# Mutating a minibinder against a family 3 O-methyltransferase

The target is a family 3 O-methyltransferase from the Microgenomates group.

Target sequence: MKTIISDITNRKDFLKGKRTLEIGYPWLSFGAIMALEGIVNKRLRVLELGSGGTTVFFAKNCKNVKSYETNADWYKKVMQKVRKYRNVEIGLGNYKDILRSVMKEPDRHYDIVLIDSDPRATDRLALANTVISKVKIGGWLIVDNYWNFGMDKFNYPKSDILTFDDIVYSGRGTRLIRILA

Starting binder sequence: RERLRRIIRFMEIYFELFLEELEEMFEELESSDDEDDIEELEEEIEEFVETFFREFPKNLRNYLRLFELEEQ

Structure prediction before any mutation:
Amino acid sequence: MKTIISDITNRKDFLKGKRTLEIGYPWLSFGAIMALEGIVNKRLRVLELGSGGTTVFFAKNCKNVKSYETNADWYKKVMQKVRKYRNVEIGLGNYKDILRSVMKEPDRHYDIVLIDSDPRATDRLALANTVISKVKIGGWLIVDNYWNFGMDKFNYPKSDILTFDDIVYSGRGTRLIRILA
Amino acid sequence: RERLRRIIRFMEIYFELFLEELEEMFEELESSDDEDDIEELEEEIEEFVETFFREFPKNLRNYLRLFELEEQ
């Protein structure tokens, strides 16, 4: 698996959040990206709230990825980028559509769940409270900007929490949360 | 032996990022003629260095803890 270091020509743009879809890597704190590279494999099922470079990353490295996106223009861009992958499903819908869809997902089904939806279009805390039951025991919940967008009020279940603050590029932090019960 | 390789990889990546950004900040400092801009840049560089060394051990510890959890 290639790492972000092996693509040195794109690194400056990537770290500033530019061209992350073209590069196909998660725009999360850098420590969290390294941790994810250590977690992912072709047996893992992924649920993603908010599509982007992470969708490409999961498509390449996991069994499948089911993603939900609220922005129609961004959805079209992501769909074009992932059209060559057969293990990707992206649903386009507003917040209520996505919430309803997530509620229907099977309990304890996903190895990885990412919460990275647009905070202006969705309630991340409500989505997190809904999706947490869909994560397998031993699976991972990933929360970007864990102190913001209402997520500071999230009541974590029994879990192991790995926090990766963006010490080099300030203002970003990601938690990888392994569900124990 | 595997733990040492993970430490080295994490350090290589993080220090490469750190040094690249620091080098850019020094280039900006060297190209500045305005004494107020120079002082401001020096303070930014100091804070950047302090932040890196404060947070790096925490990030490394969590990275290594990941593999401990995977072994359980």

However plausible they seem, all structures and binding effects here are computed, not measured.

## Step 1: Tyr14Gln/Leu17Ala/Glu21Trp/Phe52Val

Does Tyr14Gln/Leu17Ala/Glu21Trp/Phe52Val damage the interface of the parent, the best binder so far?

Prediction: Yes, binding likely suffers badly, and no reliable pose emerges. The parent's Tyr14 and Leu17 cover target Phe30, Phe52 meets target Val168, and Glu21 only grazes the surface. Stripping away so much nonpolar contact may be the cause. The starting design remains the parent.

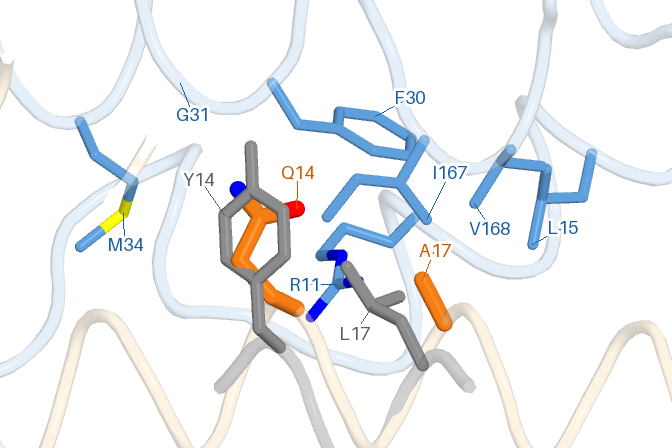
Tyr14Gln and Leu17Ala near target Arg11, Phe30 and Met34, with old side chains gray, new ones orange and target residues blue. Only one of the repeated predictions is pictured each time, with dashes for its possible hydrogen bonds; some don't hold up in repeat predictions, and the text doesn't count them.

## Step 2: Phe52Met/Leu69Lys

How does Phe52Met/Leu69Lys stack up against the parent on binding?

Prediction: Far behind it, with no dependable pose. Methionine removes the ring against target Val168. Lysine puts a charge where Leu69 touches target Asp160, Leu162 and Arg178, and may clash electrostatically with that arginine. Either mutation could be responsible.

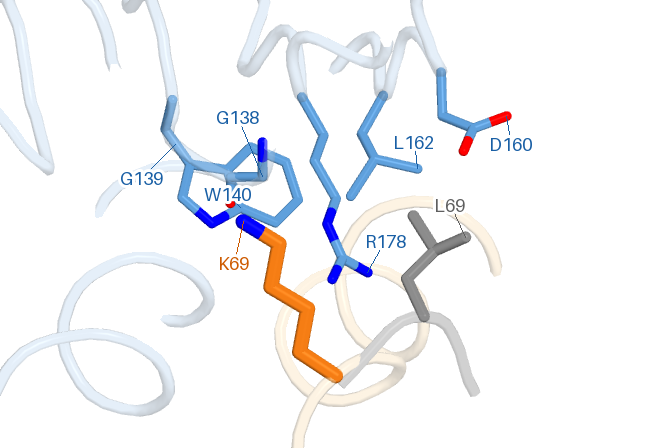
Leu69Lys, overlaid on the parent's pose, near target Asp160, Leu162 and Arg178.

## Step 3: Glu55Phe/Tyr63Phe/Leu69Tyr

Does Glu55Phe/Tyr63Phe/Leu69Tyr leave the target bound more firmly?

Prediction: No, about as firmly, so the parent stays. Phe55 replaces a like charge near target Asp165 with packing, and Phe63 keeps tyrosine's contacts with target Met34 and Ala35. Tyr69 reaches target Trp140 and hydrogen-bonds to Asp160, but loses Leu162 and the backbone bond to Arg178. Binder Arg65 also loses its salt bridge to target Asp160, so gains and losses may cancel.

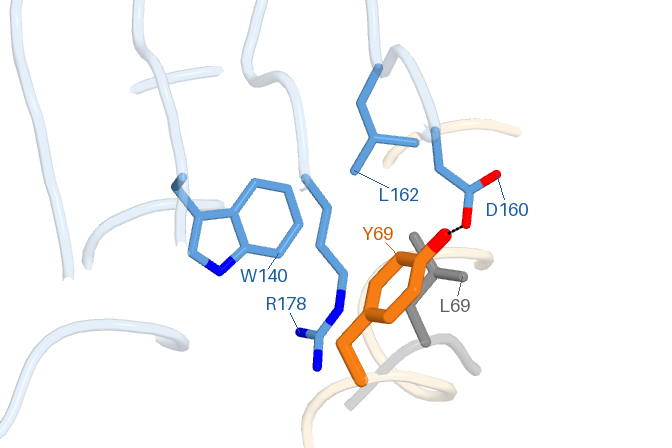
Leu69Tyr among target Trp140, Asp160, Leu162 and Arg178.

## Step 4: Asn59Ile/Tyr63Lys

Would Asn59Ile/Tyr63Lys be a gain or a loss for binding?

Prediction: A large loss, leaving the pose uncertain. The parent's Asn59 hydrogen-bonds to the backbone of target Asp165, which an isoleucine side chain cannot do. Lys63 brings a charge to nonpolar target Met34 and Ala35, plausibly another poor match.

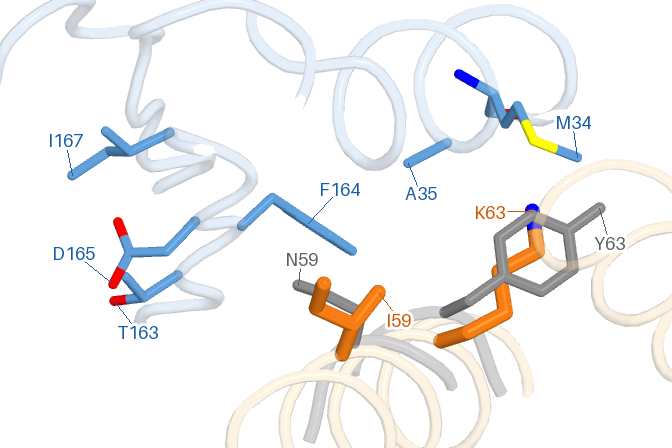
Asn59Ile and Tyr63Lys near target Met34, Ala35, Phe164 and Asp165.

## Step 5: Phe48Leu/Phe52Leu/Asn59Tyr/Leu66Gly

Does Phe48Leu/Phe52Leu/Asn59Tyr/Leu66Gly harm the interface?

Prediction: Yes, binding likely suffers severely, and the model cannot place the binder confidently. Two rings against target Val168 disappear, along with the Asn59 amide. Glycine probably empties the pocket that Leu66 fills between target Ala35, Ile39, Trp140 and Leu162, and may loosen the binder's second helix.

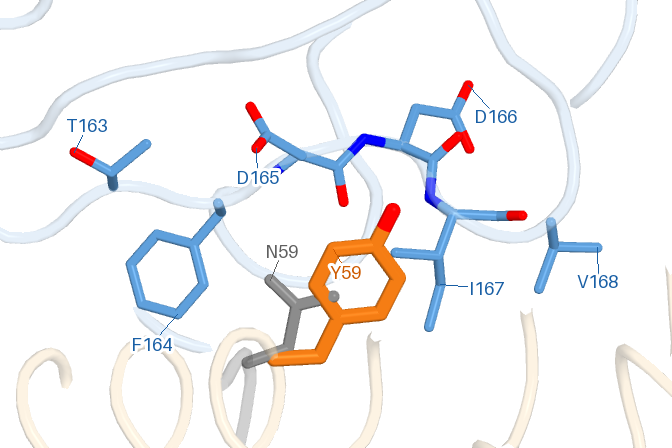
Asn59Tyr, overlaid on the parent's pose, near target Phe164 and Asp165.

## Step 6: Ile13Leu/Glu21Tyr/Phe52Ile/Tyr63Ser

How does Ile13Leu/Glu21Tyr/Phe52Ile/Tyr63Ser compare with the parent?

Prediction: Far behind it, without a trustworthy pose. Leucine reshapes the side chain lying against target Ile5, Phe30 and Met34, while tyrosine adds bulk at the edge. Losing the rings at binder positions 52 and 63 may matter more, though neither loss is tested alone.

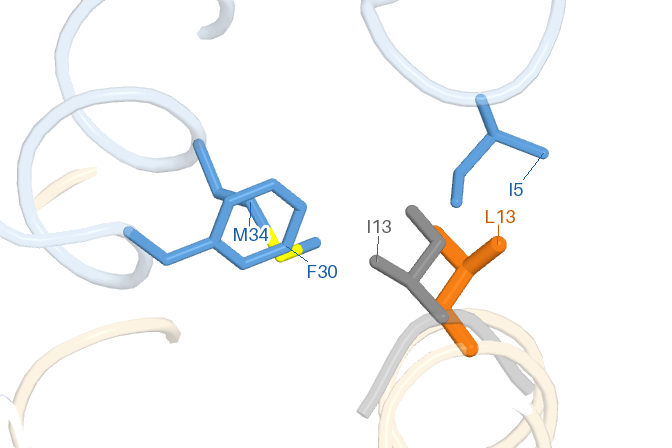
Ile13Leu, overlaid on the parent's pose, near target Ile5, Phe30 and Met34.

## Step 7: Leu17Trp/Leu69Gln

Is the target held more firmly with Leu17Trp/Leu69Gln?

Prediction: No, less firmly. Trp17 keeps target Arg11 and Phe30 and adds Val168, but binder Glu16 loses its salt bridge to Arg11. Gln69 hydrogen-bonds to target Arg178 while giving up Asp160 and Leu162, suggesting that a polar tip poorly replaces leucine's packing.

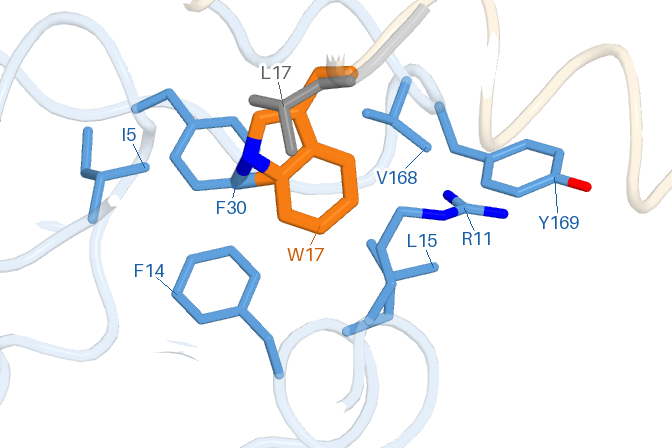
Leu17Trp near target Arg11, Phe30 and Val168.

## Step 8: Glu55Ile/Asn62Met/Glu70Met

Would binding gain or lose from Glu55Ile/Asn62Met/Glu70Met?

Prediction: It gains, and this becomes the parent. Ile55 removes the like charge beside target Asp165 and rests against that residue and Ile167. Met62 stays on target Leu162 and Phe164 but gives up asparagine's hydrogen bond to the Thr163 backbone. Met70 settles on target Ile39, which glutamate only brushed. Less repulsion and more nonpolar contact plausibly outweigh the lost bond.

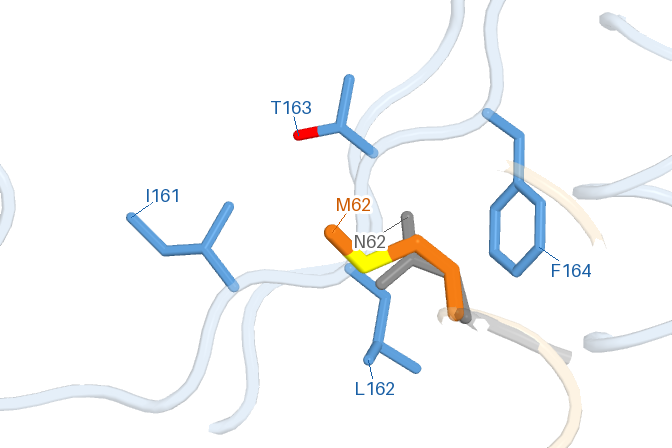
Asn62Met beside target Leu162, Thr163 and Phe164.

## Step 9: Leu17Pro/Asn59Tyr/Met62Gln

Does Leu17Pro/Asn59Tyr/Met62Gln damage the new parent's interface?

Prediction: Yes, binding likely falls sharply, with no convincing pose. Proline may distort the binder's first helix where Leu17 meets target Leu15 and Phe30. Tyr59 removes the amide that bonds to target Asp165, and Gln62 sets a polar group against target Leu162 and Phe164.

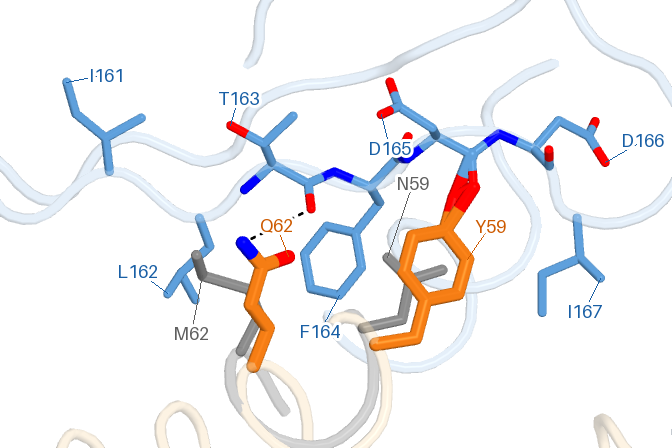
Asn59Tyr and Met62Gln near target Leu162, Phe164 and Asp165.

## Step 10: Phe10Leu/Glu24Met

Where does Phe10Leu/Glu24Met stand against the parent?

Prediction: Behind it. Met24 lies against target Lys12, which glutamate now hardly reaches. Leu10 keeps target Met34, but both it and binder Tyr14 lose their packing against target Gly31. A broad ring may cover that flat glycine surface better than leucine does.

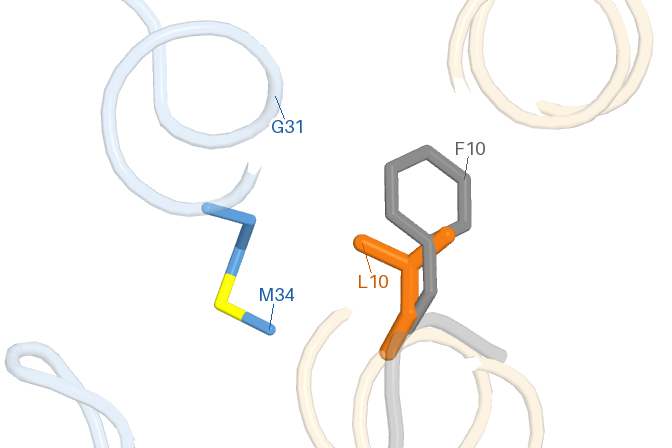
Phe10Leu beside target Gly31 and Met34.

## Step 11: Glu24Gln/Asn59Val/Met70Tyr

Does Glu24Gln/Asn59Val/Met70Tyr tighten the hold on the target?

Prediction: No, the hold is much weaker and the pose unresolved. Gln24 neutralizes a marginal contact, and Tyr70 puts a rigid ring where methionine meets target Ile39. Val59 cannot make asparagine's hydrogen bond to target Asp165, a recurring suspect.

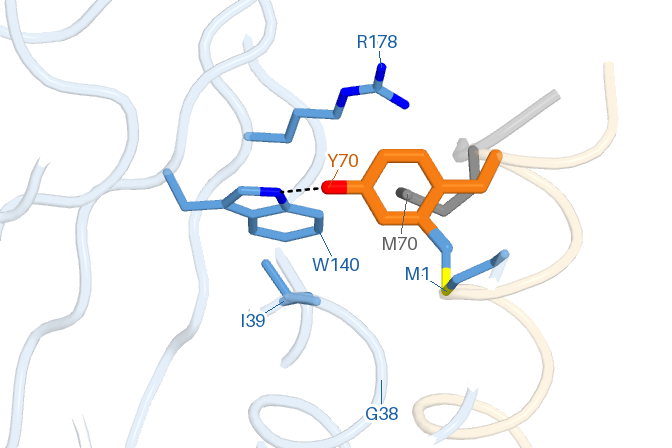
Met70Tyr near target Gly38, Ile39 and Trp140.

## Step 12: Tyr14Met/Glu16Lys/Glu21Lys/Leu69Ile

Is Tyr14Met/Glu16Lys/Glu21Lys/Leu69Ile a gain or a loss?

Prediction: A gain, and all four mutations carry forward. Ile69 keeps leucine's contacts, including the backbone bond to target Arg178, and adds packing against target Trp140 and Arg178. Lys16 trades a salt bridge to target Arg11 for a hydrogen bond to Asn10, while Lys21 leans on target Val168. Met14 retains only target Phe30, losing Ile167 and the hydrogen bond to Gly31. A fuller fit at position 69 may help, but no mutation can claim sole credit.

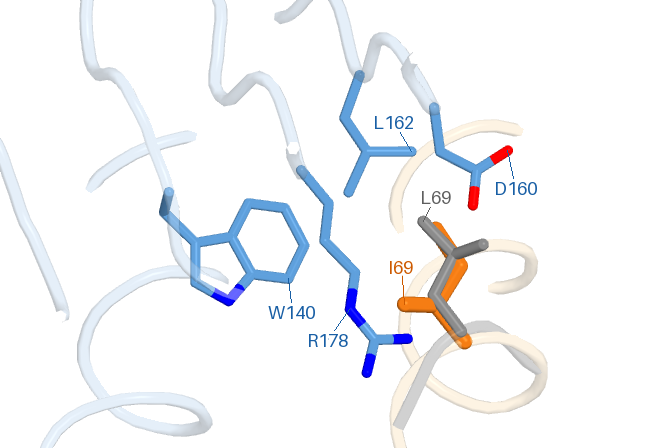
Leu69Ile among target Trp140, Asp160, Leu162 and Arg178.

## Step 13: Arg9Val/Leu17Ile/Phe52Val/Asn59Ala

Does Arg9Val/Leu17Ile/Phe52Val/Asn59Ala weaken the interface?

Prediction: Yes, binding likely suffers greatly, and the pose shifts. Val9 loses arginine's hydrogen bonds to target Met1 and Ser6. Ile17 keeps target Phe30 but leaves Thr9 and Phe14. Val52 and Ala59 scarcely reach target Ile167 and Phe164, respectively, and the bond to target Asp165 disappears. Both helices seem to lose their footing.

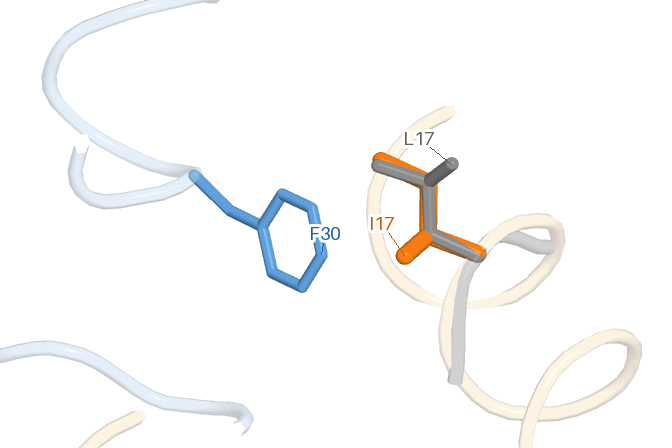
Leu17Ile beside target Phe30, with the parent overlaid on the new pose.

## Step 14: Lys16Pro/Ile69Lys

How does Lys16Pro/Ile69Lys measure up to the parent?

Prediction: Far behind it, with no reliable placement. Proline cannot make lysine's hydrogen bond to target Asn10 and may kink the first helix. Lys69 again brings a positive charge beside target Arg178, probably a poor substitute for isoleucine's fit against target Trp140 and Leu162.

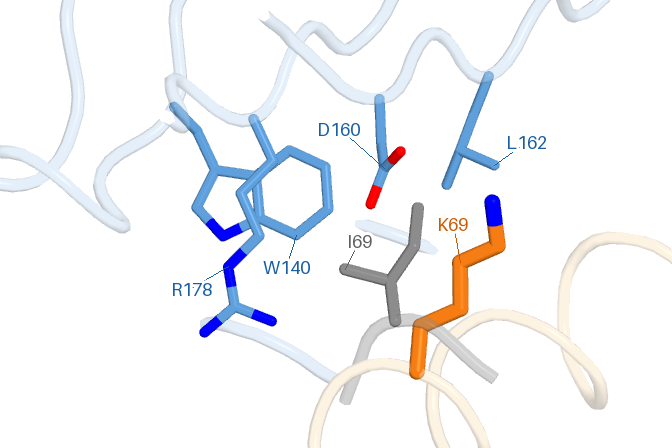
Ile69Lys among target Trp140, Asp160, Leu162 and Arg178.

## Step 15: Glu24Met/Phe48Tyr

Does Glu24Met/Phe48Tyr leave the target more firmly bound?

Prediction: Yes, more firmly, and both mutations are kept. The parent's Glu24 and Phe48 only skim the target. Met24 now packs against target Lys12 and Leu15, while Tyr48 hydrogen-bonds to the backbone of target Ile167. Binder Glu27 also gains a salt bridge to target Lys12. Glu24Met appeared in step 10 too, so the loss there may stem from Phe10Leu, although the parents differ.

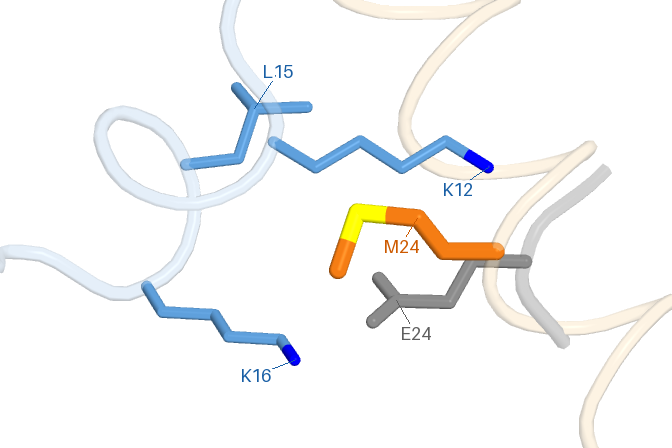
Glu24Met beside target Lys12, Leu15 and Lys16.

## The final design

The best design combines the mutations of steps 8, 12 and 15. It is predicted to bind far better than the starting design, with a confidently modelled interface.

Final binder sequence: RERLRRIIRFMEIMFKLFLEKLEMMFEELESSDDEDDIEELEEEIEEYVETFFRIFPKNLRMYLRLFEIMEQ

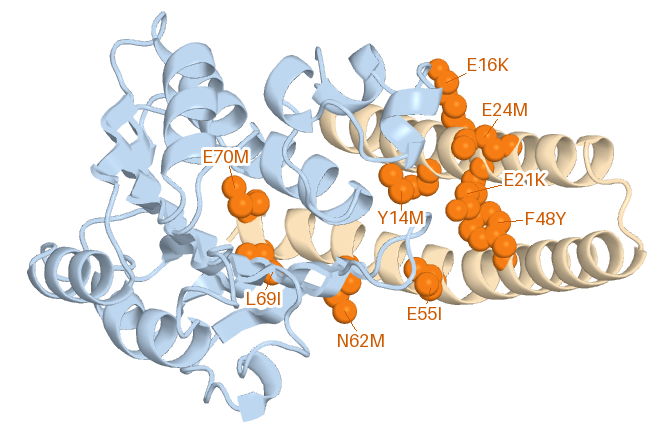
The final complex, with the target pale blue, the binder pale orange and side chains that differ from the start as orange spheres.

## What this target wants

On the binder's first helix, the predictions favor nonpolar side chains. Phe10, Ile13, Met14 and Leu17 cover the patch around target Phe30, Gly31 and Met34, while Met24 and Glu27 engage target Lys12.

On the second helix, they favor rings at positions 52 and 63, against target Ile167 and Met34 respectively, and an uncharged side chain at 55, beside target Asp165. Met62, Leu66, Ile69 and Met70 pack into the region formed by target Ile39, Trp140, Leu162 and Phe164. Tyr48 and Asn59 supply hydrogen bonds to the target's backbone, and Arg65 pairs with target Asp160.

The predictions disfavor proline or glycine within the helices, lysine at 63 or 69, and replacing Leu17, Phe52 or Asn59. Every step changes several residues together, so these preferences remain inferences.